# Side-chain swaps in a minibinder against an archaeal PadR family regulator

Target, a PadR family transcriptional regulator from Archaea: MAIPLWPFGWKMHGRRGLRMWTLSLIARGPKNGAEIVDAIEEMTQGWWRPSPGSIYPLLADLQREGLLQKRDDGRYELDPKVREEFEWLPGVGRSRPRGIPEMLSDMDGFVSYFEDLRSSDASKLQPHHESIEKLGRRLLALAEGGESA

Starting binder, 67 residues: PNYAEKYRKLTKEAEELSEELYEALRKAGISEEMAARIAKAALNIMVLTIEGMLIEEALEEMKERSQ

Computed backbone of the complex, before any changes:
């Protein structure tokens, strides 16, 4: 199925396009490679999903160029000096308050990182088992909305 | 360069083009639902591209200042 798109002379595909979109998405907030792939697929209504083989080398290149840094949670963010240069961009300037959906998205990302740790190096999670259990119980109570107290 | 102004101007043009795309698809017989999905995807893509292009322009200027 050929779907006509209306570029302003910009290319939708290829390495340059993926680089531009990746920078734009990370400028809106820290993201890991899986989150970037999911965001692009959602924004294109399922028409394009970048492969892991294209996104992860790109992230490595951007980090090597000094544009990105990797956080302890596995997400990439703009390097602080670079971020300062883009405060004019709406998402970067922290001009928008974070709402519940954005908070839930952040929590999902943290849980995804912990799940990866459990699979690759469970000893890093073991000291935190009680804290994780307590948080899980609190979240479940919120979701039940007092139905069963 | 005033990147905030460039951003607003380019995204306004993208919105107008998205609306034109929707209308063209409807005139061609595409359903309201499908035409809306296509136009929304096109707008999302244009906005990401605009943001990425402006980021890269600002990075090039930053690099030239630090020479």
């Amino acid at each position: 199925m050929a779907i006509p798109l209306w570029p302003f002379g910009w290319k939708m595909h290829g390495r340059r396009g993926l680089r531009m979109w990746t920078l734009s998405l990370i400028a809106r907030g820290p993201k890991n490679g899986a989150e970037i792939v999911d965001a692009i697929e959602e924004m294109t209504q399922g028409w394009w999903r970048p492969s892991p083989g294209s996104i992860y080398p790109l992230l490595a290149d951007l980090q090597r160029e000094g544009l990105l840094q990797k956080r302890d949670d596995g997400r990439y963010e703009l390097d602080p000096k670079v971020r300062e240069e883009f405060e004019w961009l709406p998402g970067v300037g922290r001009s928008r308050p974070r709402g519940i959906p954005e908070m839930l998205s952040d929590m999902d990302g943290f849980v995804s990182y912990f799940e990866d740790l459990r699979s690759s190096d469970a000893s890093k999670l073991q000291p935190h088992h009680e804290s994780i259990e307590k948080l899980g119980r609190r979240l479940l109570a919120l979701a039940e909305g007092g139905e069963s107290a | 360069p005033n990147y905030a102004e460039k951003y607003r101007k380019l995204t306004k043009e993208a919105e107008e083009l998205s609306e034109e795309l929707y209308e063209a698809l409807r005139k061609a017989g595409i359903s309201e639902e499908m035409a809306a999905r296509i136009a929304k995807a096109a707008l999302n893509i244009m906005v990401l591209t605009i943001e990425g292009m402006l980021i890269e322009e600002a990075l090039e200027e930053m690099k030239e200042r630090s020479q």

The site combined a helical surface of the target, including Trp21, Ser24, Arg28 and Met43, with loops bearing Phe8, Trp47 and Trp88. The binder's second helix supplied most of the contacts, while its first helix reached the loops around Phe8 and Trp88.

All structures and changes in binding described here were computed, with none measured. Each step was compared with the parent, the best design up to that point.

## Y3F

The Y3F swap scored about level with the parent and was not kept. Near the start of the binder's first helix, Phe3 lay against the target's Trp88 just as Tyr3 had, suggesting that the hydroxyl added little. Elsewhere, binder Met46 lost contact with target Phe8.

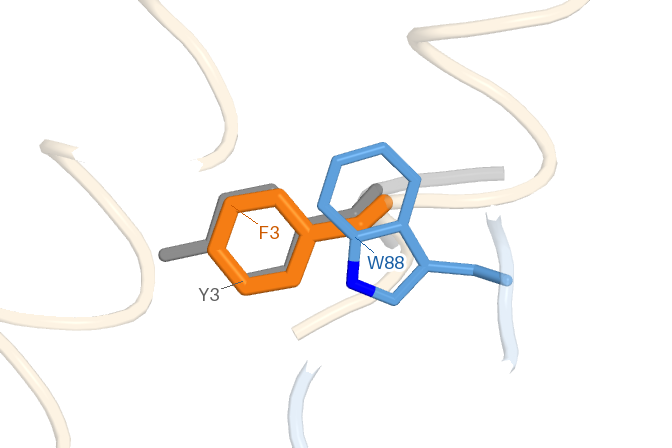
Y3F beside target Trp88, with the old side chain gray, the new one orange and the target blue. The close-ups each come from a single predicted structure, whose polar contacts are dashed; some don't hold up in repeat predictions, and the text doesn't count them.

## Y3E and L21I

Together, Y3E and L21I made no clear difference to predicted affinity, and the parent stayed. Both sat in the first helix. Glu3 still touched the target's Trp88 despite having no ring, and neither Leu21 nor Ile21 held a steady contact. Binder Ala4 took over from Leu54 against target Trp88, while binder Ile55 and Met46 lost target Leu89 and Phe8, respectively.

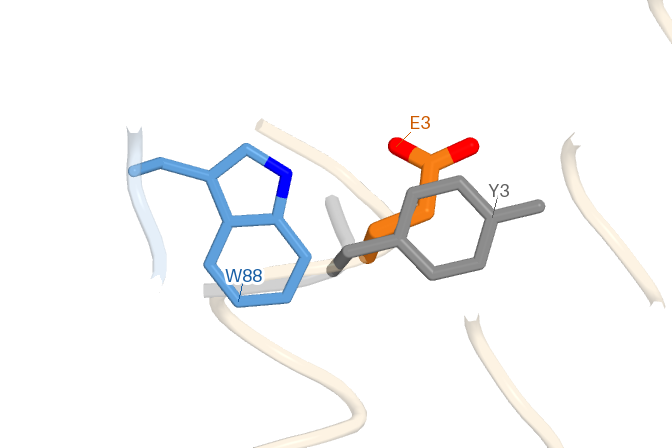
Y3E with the target's Trp88.

## I55Q and E56M

The second-helix pair I55Q and E56M tied with the parent in the prediction and was set aside. Ile55 had nestled among the target's Leu23, Phe86 and Leu89. Gln55 kept these, reached Trp88 and hydrogen-bonded to the backbone of Leu23 and Ser24. Binder Met56 rested on target Met20, giving up the salt bridge from Glu56 to target Arg19. Gains and losses may have cancelled.

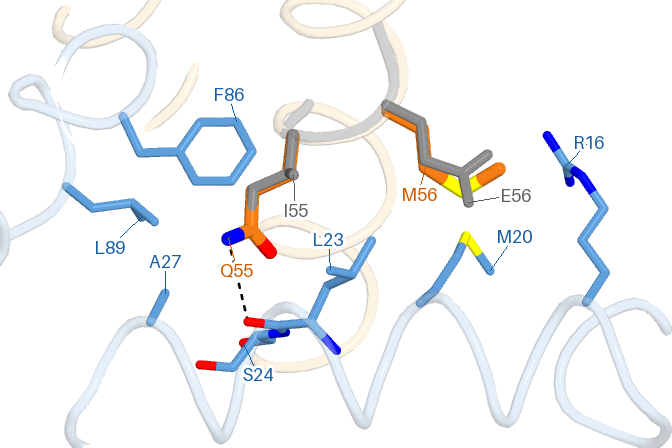
I55Q and E56M among target residues including Met20, Leu23, Ser24, Phe86 and Leu89.

## A41S and T49K

A41S with T49K was expected to reduce affinity, so both second-helix swaps were dropped. Ala41 had fitted against the target's Thr44, Gln45 and Trp47, whereas Ser41 only hydrogen-bonded to the backbone of target Met43. Thr49 had hydrogen-bonded to target Trp21, but Lys49 merely grazed Phe8 and Met20. Binder Met46 and Met53 also lost contacts. Either the lost packing or a charge in these hydrophobic surroundings could have been responsible.

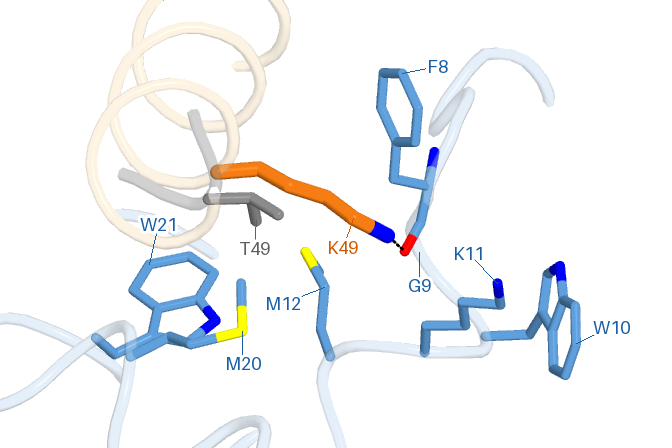
T49K with target residues including Phe8, Met12, Met20 and Trp21.

## Y3I

With Y3I the score hardly moved, and the parent was retained. The branched side chain met the target's Trp88 as the tyrosine ring had, so this first-helix position appeared undemanding. Binder Ile55 picked up target Ser24, and binder Met46 again lost Phe8.

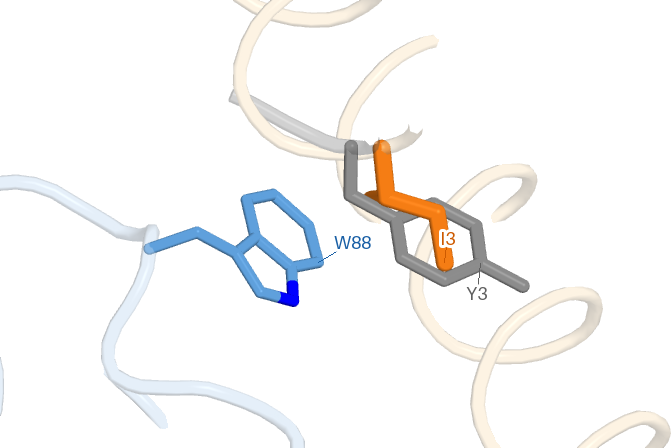
Y3I next to the target's Trp88.

## M46V

M46V left predicted affinity about where it was and was not adopted. In the second helix, Met46 had reached the target's Phe8, while the shorter valine found no lasting partner. That contact seemed dispensable, consistent with its loss in earlier neutral steps.

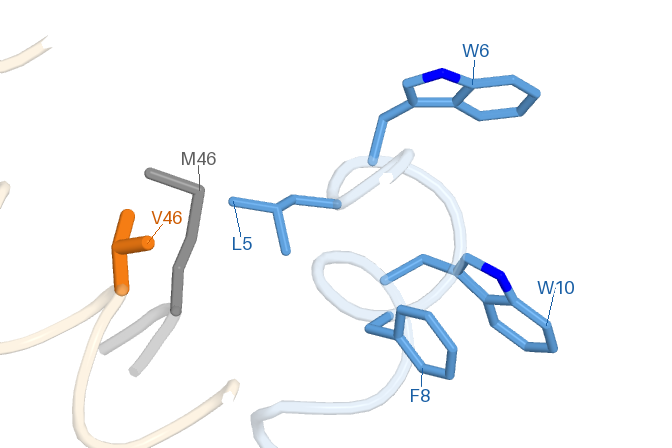
M46V near the target's Leu5, Trp6, Phe8 and Trp10.

## Y7N, V47T, T49I and L54W

The combination of Y7N, V47T, T49I and L54W came out behind in the prediction and was discarded. No reliable bound arrangement emerged, so the new contacts could not be read. In the parent, first-helix Tyr7 had covered the target's Leu89 and Pro90. On the second helix, Val47 had brushed target Arg28, Thr49 had bonded to Trp21, and Leu54 had leaned on Trp88. Losing the ring at 7 or the hydroxyl at 49 was a plausible cause, but no swap was isolated.

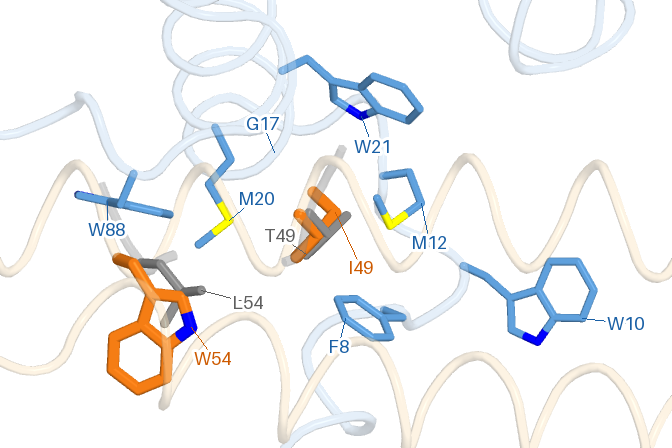
T49I and L54W with target residues including Met12, Met20, Trp21 and Trp88.

## I55M

I55M was expected to enhance affinity, and this design became the parent. Second-helix Met55 preserved the isoleucine's contacts with the target's Leu23, Phe86 and Leu89 and added Ala27 and Trp88. A longer, flexible, nonpolar side chain probably filled this hydrophobic patch more completely. Glutamine had offered similar length, but it had a polar tip, missed Ala27 and was tried only alongside E56M.

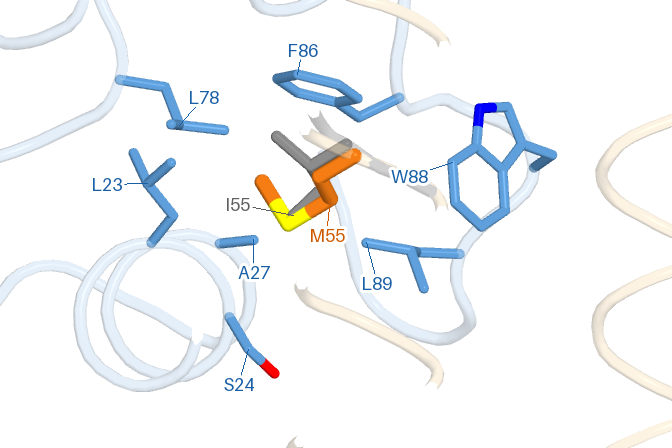
I55M among target residues including Leu23, Ala27, Phe86, Trp88 and Leu89.

## L17W and M46S

L17W and M46S together scored above the parent, and both were carried forward. First-helix Leu17 had touched the target's Pro4 in this parent. Trp17 spread across Pro4, Trp6 and Pro7 and hydrogen-bonded to the Pro4 backbone. An indole suits such a loop, offering a flat face for prolines and an NH for a carbonyl. On the second helix, Ser46 gave up the methionine's contact with target Phe8 and had no steady replacement. The contacts pointed toward Trp17, though the swaps were not tried separately.

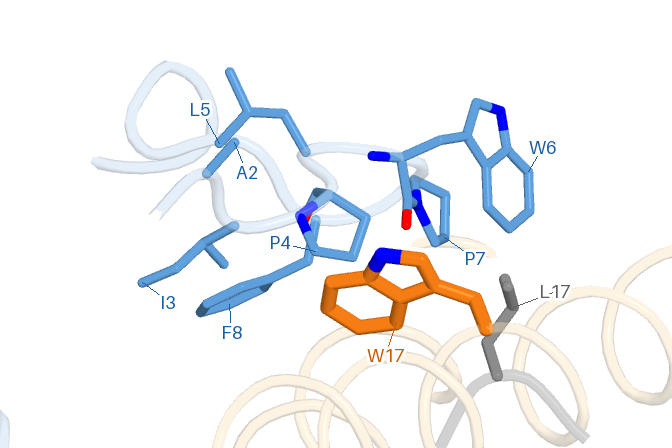
L17W beside the target's N-terminal loop, including Pro4, Trp6 and Pro7.

## T49W

By the score, T49W was inferior to the parent, and it was rejected. Second-helix Thr49 had lain against the target's Met12 and hydrogen-bonded to Trp21. The tryptophan touched target Phe8, Met12 and Met20 but lost that bond. Broader hydrophobic contact apparently could not replace a small, well-placed hydroxyl, which the lysine and isoleucine variants had also lacked.

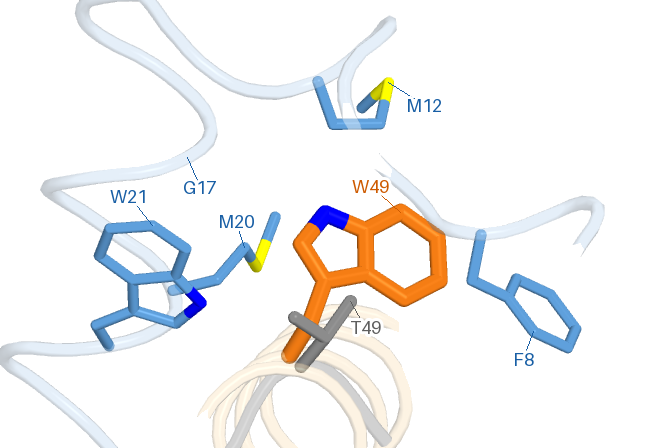
T49W with target residues including Phe8, Met12, Met20 and Trp21.

## Y3F, I45A, L48I and E56S

The set Y3F, I45A, L48I and E56S scored below the parent and was not kept. Phe3 stayed on the target's Trp88, but each second-helix swap gave something up. Ala45 retained target Trp21 without the isoleucine's reach to Thr44. Ile48 held target Trp21, Ser24 and Met43 but lost Leu25, and Ser56 could not form the salt bridge to Arg19. Since Y3F alone had been neutral, the cost probably lay among these three.

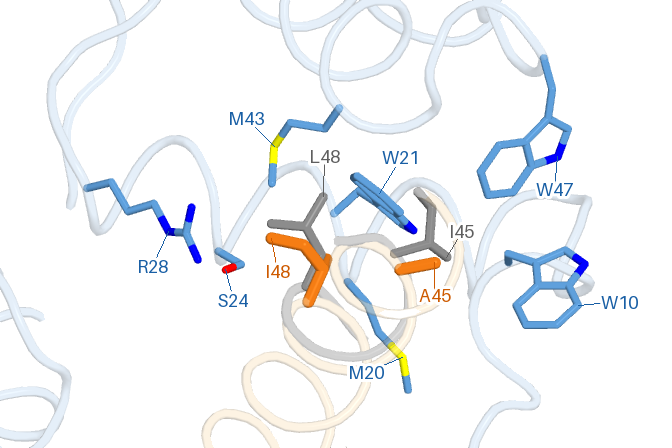
L48I and I45A with target residues including Trp21, Ser24, Met43 and Trp47.

## L48F

L48F was expected to reduce affinity, and leucine was retained. In the middle of the second helix, Phe48 touched the same target residues as Leu48: Trp21, Ser24, Leu25 and Met43. Farther along, binder Met62 lost target Val82, while binder Ala41 and Met55 gained Gln45 and Ser24. The contacts did not explain the decline, although a rigid ring may have fitted the space less well.

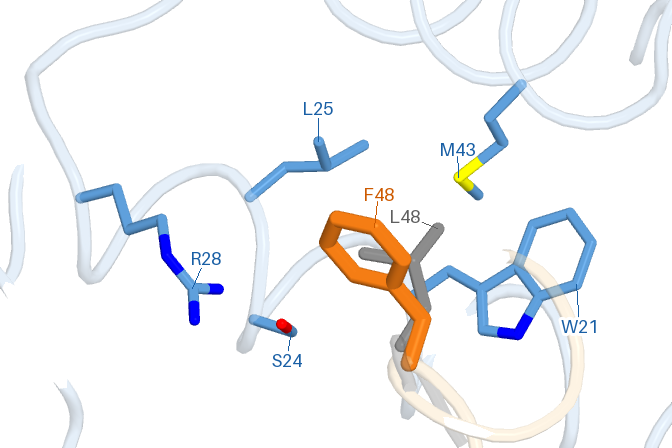
L48F among the target's Trp21, Ser24, Leu25, Arg28 and Met43.

## Y3W, L10F, A14G and L43H

Y3W, L10F, A14G and L43H jointly came out ahead in the prediction, and all four entered the parent. In the first helix, Trp3 took the tyrosine's place on the target's Trp88. Phe10 lost the leucine's faint contact with target Trp6, which Gly14 skimmed as Ala14 had. Second-helix position 43 had no steady partner before or after.

Elsewhere, binder Thr49 and Ile50 gained target Trp6, while binder Met55 lost Trp88 and Ala58 lost Phe86. The target's N-terminal loop may have settled closer to the second helix, but no single swap could be credited.

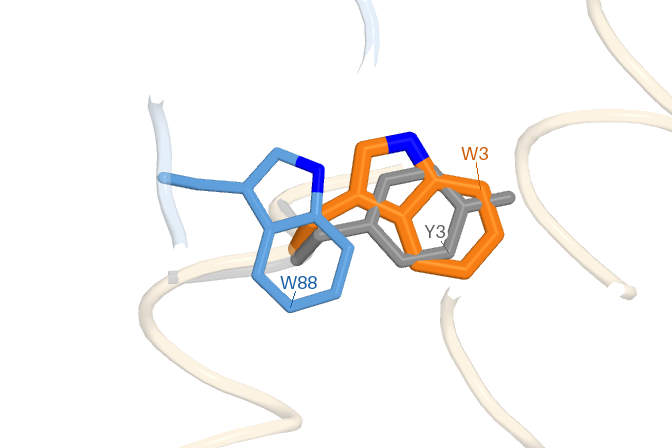
Y3W against the target's Trp88.

## S46P and E51W

S46P with E51W scored far below the parent and was discarded. The binder could not be placed on the target with confidence. In the parent's second helix, Ser46 had come to touch the target's Trp6, and Glu51 had hydrogen-bonded to target Ser24, formed a salt bridge with Arg28 and lain against Leu89. Proline tends to disrupt a helix, and tryptophan cannot pair with arginine as a carboxylate does, so either swap might have sufficed.

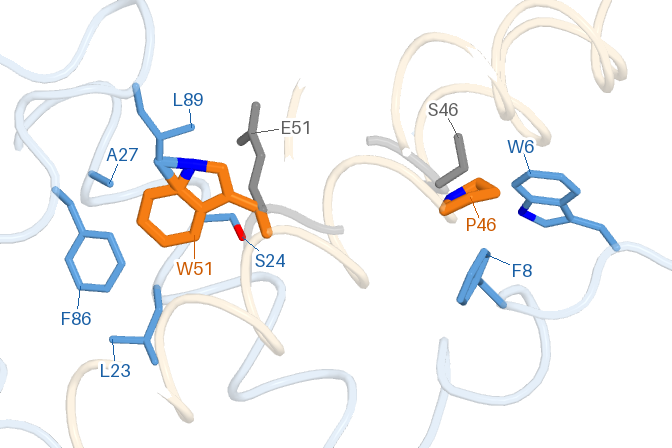
E51W and S46P with target residues including Trp6, Ser24 and Leu89.

## L59Y

L59Y was superior by the score and was carried forward. Toward the end of the second helix, Leu59 had contacted the target's Leu67, Val82 and Phe86. Tyr59 kept the first two and hydrogen-bonded to the backbone of target Glu65, while binder Ala58 regained Phe86. Tyrosine likely suited this spot because its ring preserved nonpolar packing while its hydroxyl reached a polar partner.

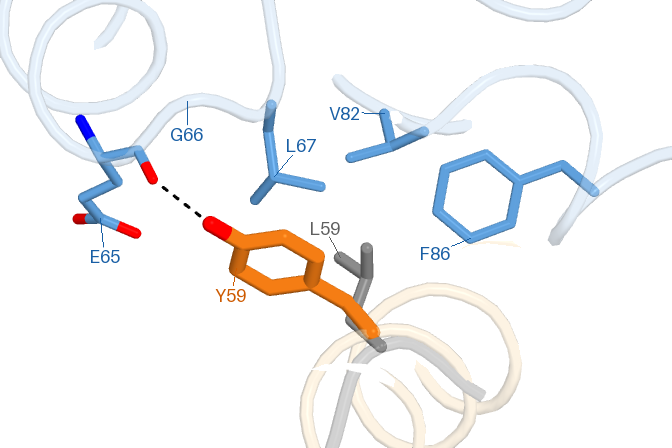
L59Y with the target's Glu65, Gly66, Leu67, Val82 and Phe86.

## W3F and M55I

W3F and M55I came out behind in the prediction, leaving the parent in place. First-helix Phe3 touched the target's Phe86, where Trp3 had touched Trp88. Second-helix Ile55 kept target Leu23 and Phe86 but lost Ala27 and Leu89. Binder Leu54 also shifted from Trp88 to Phe86, and Met62 lost target Glu85. The result agreed with the earlier advantage of methionine at 55, though W3F may have contributed.

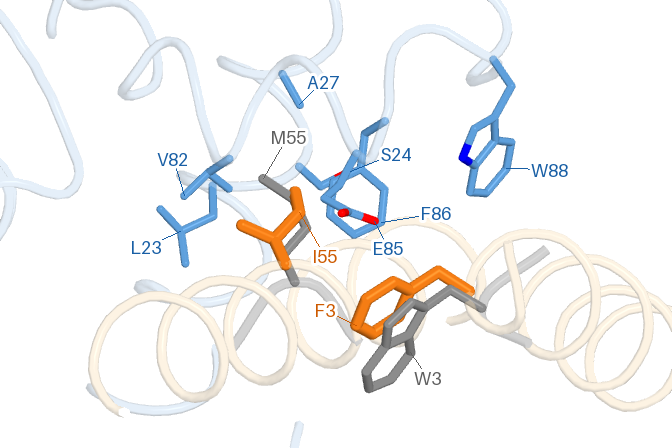
M55I and W3F with target residues including Leu23, Ala27, Phe86 and Trp88.

## The resulting design

The best design overall came from the L59Y step and carried Y3W, L10F, A14G, L17W, L43H, M46S, I55M and L59Y. It scored far above the starting binder, with a confidently predicted interface. In this model, binder Phe10 also reached target Phe8, and binder Leu21, Leu25 and Ala28 lay along the target's N-terminus.

Its sequence: PNWAEKYRKFTKEGEEWSEELYEALRKAGISEEMAARIAKAAHNISVLTIEGMLMEEAYEEMKERSQ

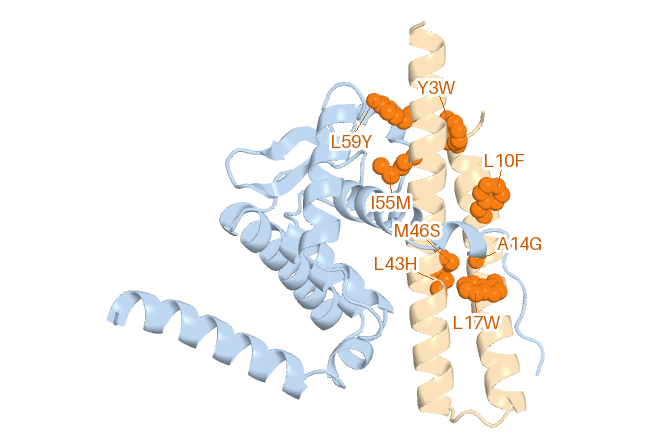
The whole final complex, with the target pale blue, the binder pale orange and the side chains that differ from the start as orange spheres.

## What this target wants from a binder

The predictions favored a largely nonpolar second helix with a few well-placed polar groups. Single swaps gave the clearest evidence: leucine over phenylalanine at binder position 48, threonine over tryptophan at 49 for the bond to target Trp21, methionine over isoleucine at 55 for the patch around target Leu23, Ala27 and Phe86, and tyrosine over leucine at 59 to reach the target's Glu65 backbone.

Combined swaps gave less certain support for binder Trp17 on the target's proline-rich N-terminal loop, Tyr7 on Leu89 and Pro90, Ala41 and Ile45 against Thr44, and Glu51 at Ser24 and Arg28. Binder position 3 accepted varied side chains, and position 46 did not need methionine.

The predictions disfavored designs that put more bulk at binder position 48, removed the hydroxyl at 49, trimmed the packing around 45, or combined a mid-helix proline with the loss of Glu51. Touching more target residues did not by itself raise predicted affinity.